# Editing a nanobody against a DUF596 protein

The target is a DUF596 domain-containing protein from Comamonadaceae, and the sequence used may be one domain of it.

Target sequence: MIEKMLSDAEYEMVTYYGGGRSLYALWDSWENSESQSFETRRDTFVWILERLLREGRIKLHKNGVFWNSPIDEQIETFRNGFPISERDADERCTKPGAEPAYEGVGMNVWWFLDICPAGVAWREVDGSYAIAD

Starting nanobody: QVQLQESGGGLVQAGGSLRLSCAASGTIFSINYSGWYRQAPGKEREFVATINKYGKIKYADSVKGRFTISRDNAKNTVYLQMNSLKPEDTAVYYCAVVAVGRRLRLYWGQGTQVTVSS

The site combined helices and loops. It included the target's Y24, V109 and L113, the acidic D28, E34 and D133, and a stretch running from E99 to V105. The 118-residue nanobody met it with all three CDR loops and part of its framework.

All structures were generated by a model and all binding effects predicted from them, with nothing measured. Each variant was made from, and compared with, the current lead, the best design up to that point. Edits always refer to the nanobody, and numbering is sequential along each chain, without an antibody scheme.

## Variant 1: S to I at position 30

This CDR1 edit ranked better than the starting design and gave the current lead. Serine had made no steady contact, and isoleucine only grazed the target's R21. A larger nonpolar group may have helped cover the edge of the interface, but so faint a contact explains little.

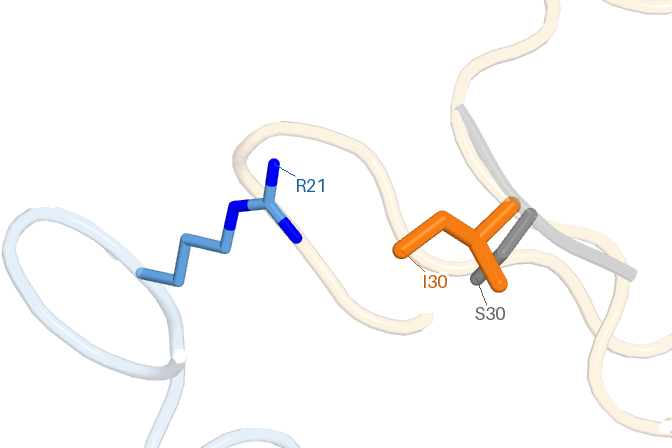
The edit S to I at position 30 is shown near R21, with the old side chain gray, the new one orange and target residues blue. These views use one predicted model apiece and draw its polar contacts as dashes; a bond that most other predictions lack is treated as absent in the text.

## Variant 2: Y to P at position 54, L to M at position 106

The pair was predicted to be severely damaging and was dropped. In CDR2, Y54 had hydrogen-bonded to the target's D28 and rested against E34. In CDR3, L106 had lain against the target's E99 and A101. The variant could not be placed reliably, so its contacts are unknown. Proline cannot donate a hydrogen bond and may have distorted CDR2, though neither edit was tested alone.

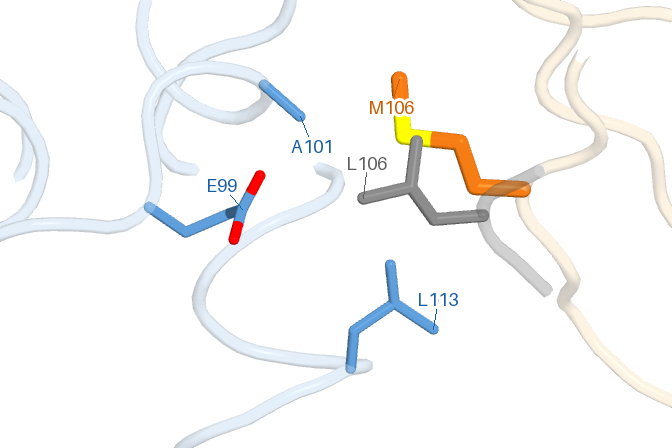
The edit L to M at position 106 is shown with target residues E99, A101 and L113.

## Variant 3: S to M at position 34, V to L at position 100

This variant was a better predicted binder and became the current lead. CDR1 position 34 had no lasting target contact as either serine or methionine. In CDR3, V100 had touched the target's Y24, while the longer leucine reached A25. Elsewhere, the nanobody's N52 gained a hydrogen bond to the target's E34, and its N32 lost one to Y24. Leucine plausibly fitted the helix surface better, but an indirect effect of methionine cannot be excluded.

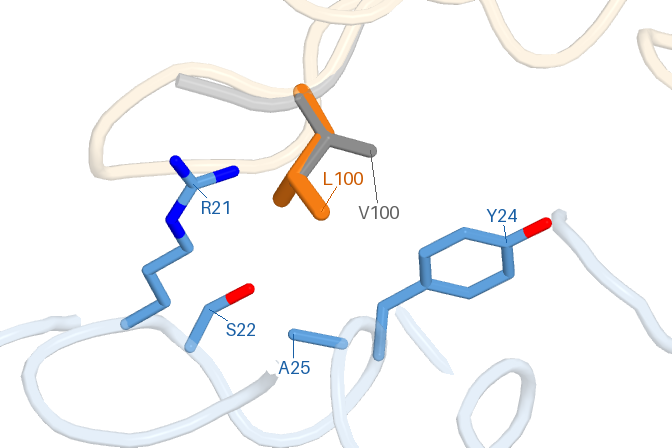
The edit V to L at position 100 is shown with target residues R21, S22, Y24 and A25.

## Variant 4: Y to D at position 33

The variant ranked far lower, and the current lead stayed. In CDR1, Y33 had covered the target's V105, N108 and V109 and hydrogen-bonded to N108. Aspartate reached only V105. The likely costs were lost packing and a charge placed against nonpolar surface, where little could replace the water it gave up.

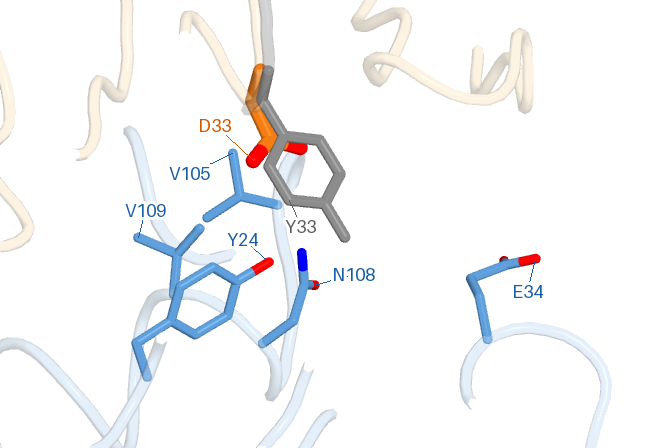
The edit Y to D at position 33 is shown with target residues Y24, E34, V105, N108 and V109.

## Variant 5: L to E at position 100, R to Y at position 103

These CDR3 edits were predicted to be tolerated, leaving the rank about level and the current lead in place. Glutamate exchanged leucine's contact with the target's A25 for a salt bridge to R21 and a hydrogen bond to S22. Tyrosine lay against the target's D133, as arginine had. However, the nanobody's R102 lost its backbone hydrogen bond to the target's S22, and its L104 left V109. Gains and losses may have cancelled.

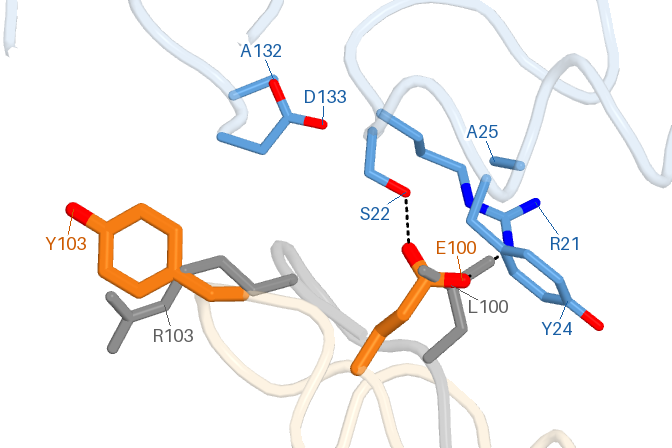
The edits L to E at position 100 and R to Y at position 103 are shown with target residues R21, S22, Y24, A25, A132 and D133.

## Variant 6: R to Y at position 102

This CDR3 edit was predicted to destabilize the complex greatly and was discarded. R102 had formed a backbone-to-backbone hydrogen bond with the target's S22. Tyrosine instead bonded to the backbone of the target's I131 and touched A132, while the nanobody's L104 and W108 lost contact with V109 and E99, respectively. Since tyrosine has the same backbone groups as arginine, the ring probably shifted the loop.

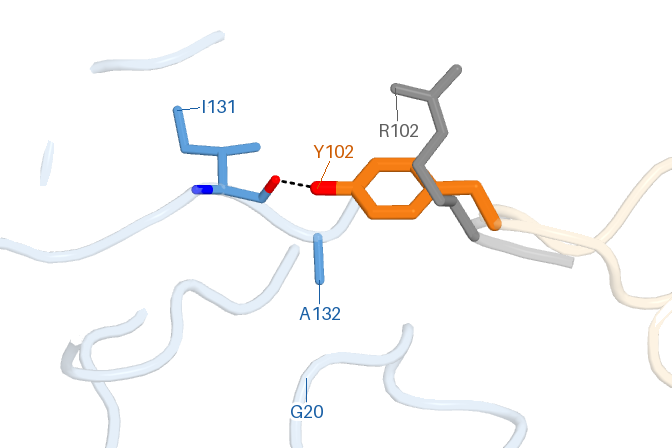
The edit R to Y at position 102 is shown with target residues G20, I131 and A132.

## Variant 7: Y to F at position 33, L to Y at position 106

Together these ranked much worse and were not kept. Phenylalanine retained the target's V105 and V109 but lost N108. Y106 gave up leucine's contact with the target's E99, bonded to the backbone of A101 and pressed against A101, Y102, V109 and L113. Meanwhile, framework residues R45 and W108 lost the target's P100 and E99, respectively. The bulkier residue may have displaced the framework, or the missing hydroxyl at position 33 may have mattered. Either way, added contacts did not ensure a better rank.

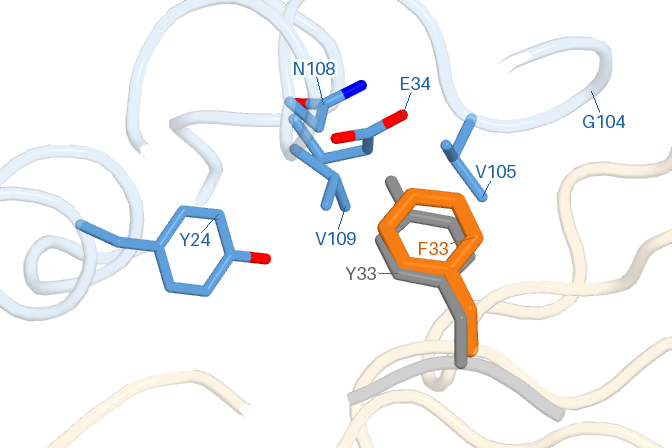
The edit Y to F at position 33 is shown with target residues Y24, E34, G104, V105, N108 and V109.

## Variant 8: Y to V at position 33, L to T at position 100

A much poorer predicted binder resulted, so the current lead remained. Of tyrosine's three target partners, valine kept only V105. Threonine lost the target's A25 and found no steady replacement, and the nanobody's R102, L104 and W108 also lost contacts. Both new side chains were probably too short to fill the vacated space.

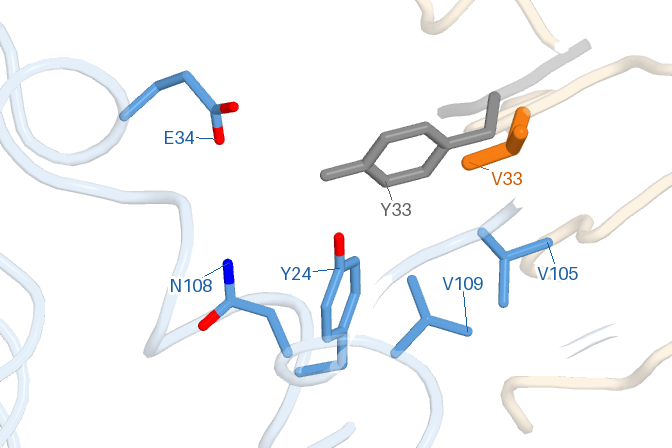
The edit Y to V at position 33 is shown with target residues Y24, E34, V105, N108 and V109.

## Variant 9: Y to L at position 33, R to T at position 103

The combination was predicted to be strongly damaging and was set aside. T103 preserved the contact with the target's D133, whereas L33 touched V105 but neither N108 nor V109. This suggests that leucine lacked the ring's reach, although removing a positive charge near the target's D133 could also have contributed.

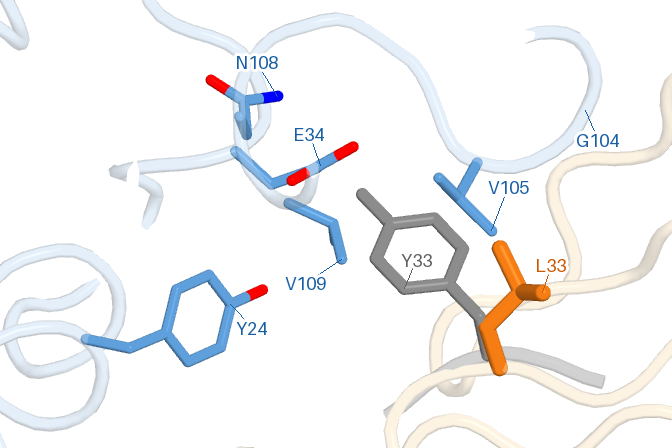
The edit Y to L at position 33 is shown with target residues Y24, E34, G104, V105, N108 and V109.

## Variant 10: Y to V at position 33

On its own, this edit ranked far worse and was rejected. Valine again met only the target's V105, and the nanobody's R45, N52 and R102 lost interactions. New contacts from its F29 and N32 evidently did not compensate. Valine alone could therefore account for the large drop in variant 8, and nonpolar character did not seem sufficient here.

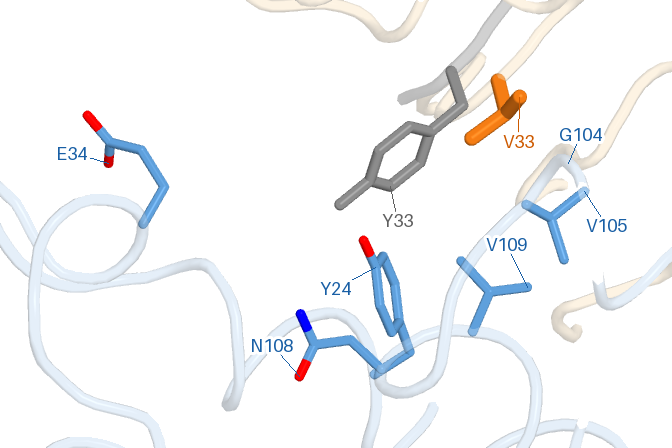
The edit Y to V at position 33 is shown with target residues Y24, E34, G104, V105, N108 and V109.

## Variant 11: I to P at position 30

Proline ranked lower, so isoleucine was retained. In the current lead, I30 rested on the target's Y17, while proline merely brushed R21. Nearby, the nanobody's N32 traded packing against the target's Y24 for a hydrogen bond to it. Lost nonpolar contact or a more constrained CDR1 backbone could explain the decline.

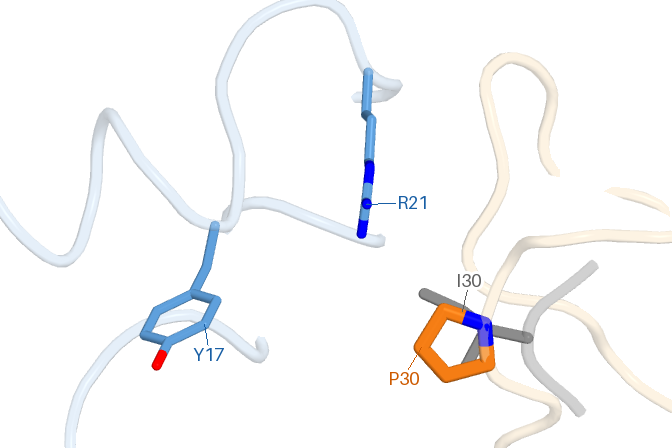
The edit I to P at position 30 is shown with target residues Y17 and R21.

## Variant 12: I to T at position 30, Y to E at position 33

The predictions had this pair destabilizing the complex substantially, and it was not carried forward. Threonine lost the target's Y17 and hardly reached R21. Glutamate, though longer than aspartate, still contacted only the target's V105. Both edits replaced largely nonpolar surface with polar groups, and their separate costs are unknown.

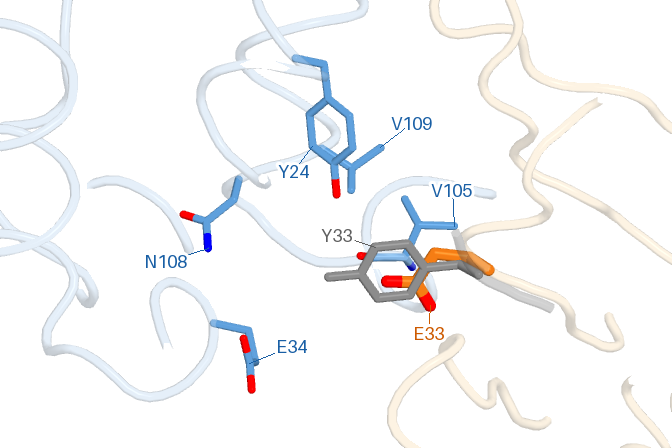
The edit Y to E at position 33 is shown with target residues Y24, E34, V105, N108 and V109.

## Variant 13: Y to F at position 33, L to N at position 106

This variant fell far lower in rank, leaving the current lead unchanged. No dependable binding arrangement emerged. Phenylalanine lacked the hydroxyl for bonding to the target's N108, and asparagine put a polar amide where leucine had met the target's E99 and A101. Either could have been responsible.

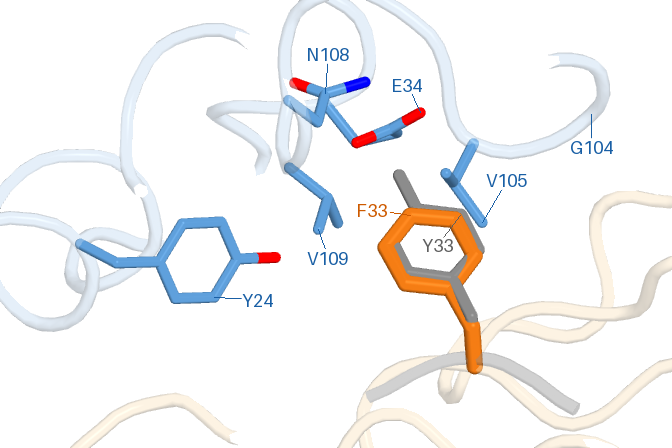
The edit Y to F at position 33 is shown with target residues Y24, E34, G104, V105, N108 and V109.

## Variant 14: T to V at position 50, Y to R at position 54

These CDR2 edits were predicted to be advantageous, and both entered the current lead. Valine gave up threonine's hydrogen bond to the backbone of the target's G104 but lay against both G104 and V105. In the preceding lead, Y54 had only leaned on the target's E34. Arginine formed salt bridges with D28 and E34 and bonded to the D28 backbone. Its long, positive side chain suited this acidic patch, although the gain cannot be assigned to either edit alone.

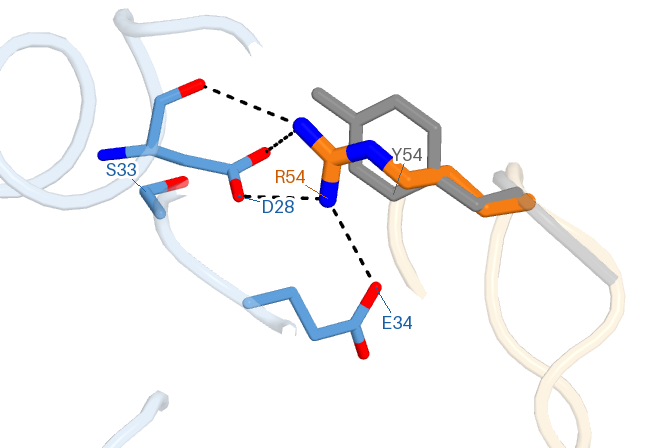
The edit Y to R at position 54 is shown with target residues D28, S33 and E34.

## Variant 15: Y to D at position 33

In this new background, the edit gave a far poorer predicted binder and was dropped. Y33 had covered the target's V105, N108 and V109, now without the hydrogen bond, and aspartate kept only V105. The nanobody's L104 also lost the target's V109. New salt bridges from its K58 to the target's E86 and D90 did not rescue the rank, suggesting that the ring's packing mattered in itself.

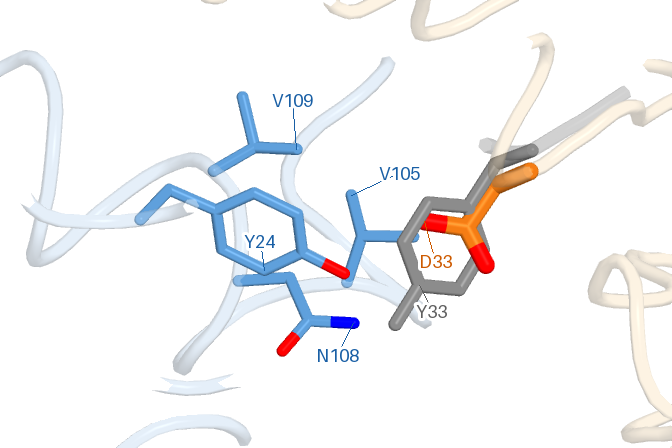
The edit Y to D at position 33 is shown with target residues Y24, V105, N108 and V109.

## The best design

Variant 14 was the best overall, ranking far better than the start with a confidently modelled interface. It carried I30, M34, V50, R54 and L100.

Final sequence: QVQLQESGGGLVQAGGSLRLSCAASGTIFIINYMGWYRQAPGKEREFVAVINKRGKIKYADSVKGRFTISRDNAKNTVYLQMNSLKPEDTAVYYCAVVALGRRLRLYWGQGTQVTVSS

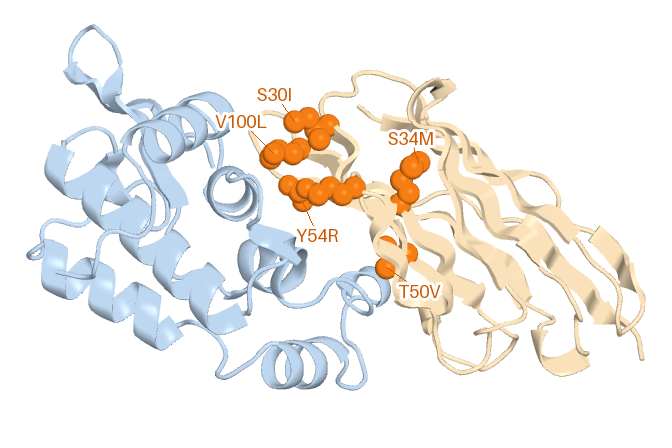
The whole final complex is shown with the target pale blue, the nanobody pale orange and side chains that differ from the start as orange spheres.

## What this target wants from a binder

The predictions favor tyrosine at nanobody position 33, spanning the target's V105, N108 and V109. Around it, they favor aliphatic residues: V50 against the target's G104 and V105, V98 and L104 against V109, and L100 against Y24 and A25. Isoleucine was preferred at position 30, though it had no steady contact in the final model.

At the target's acidic D28 and E34, the best design offered positive K53 and R54, supported by a hydrogen bond from N52. Its R102 held a backbone bond to the target's S22. Its L106 and the unedited framework residues Y37, R45, F47 and W108 lined the target's E99 to G104 stretch. Positions 100 and 103 appeared more adaptable, accepting glutamate and tyrosine together.

The predictions argue against aliphatic or acidic residues at position 33, tyrosine at 102 and proline at 30. Phenylalanine at 33, proline at 54 and replacements for L106 also warrant caution, although these fared badly only in paired edits.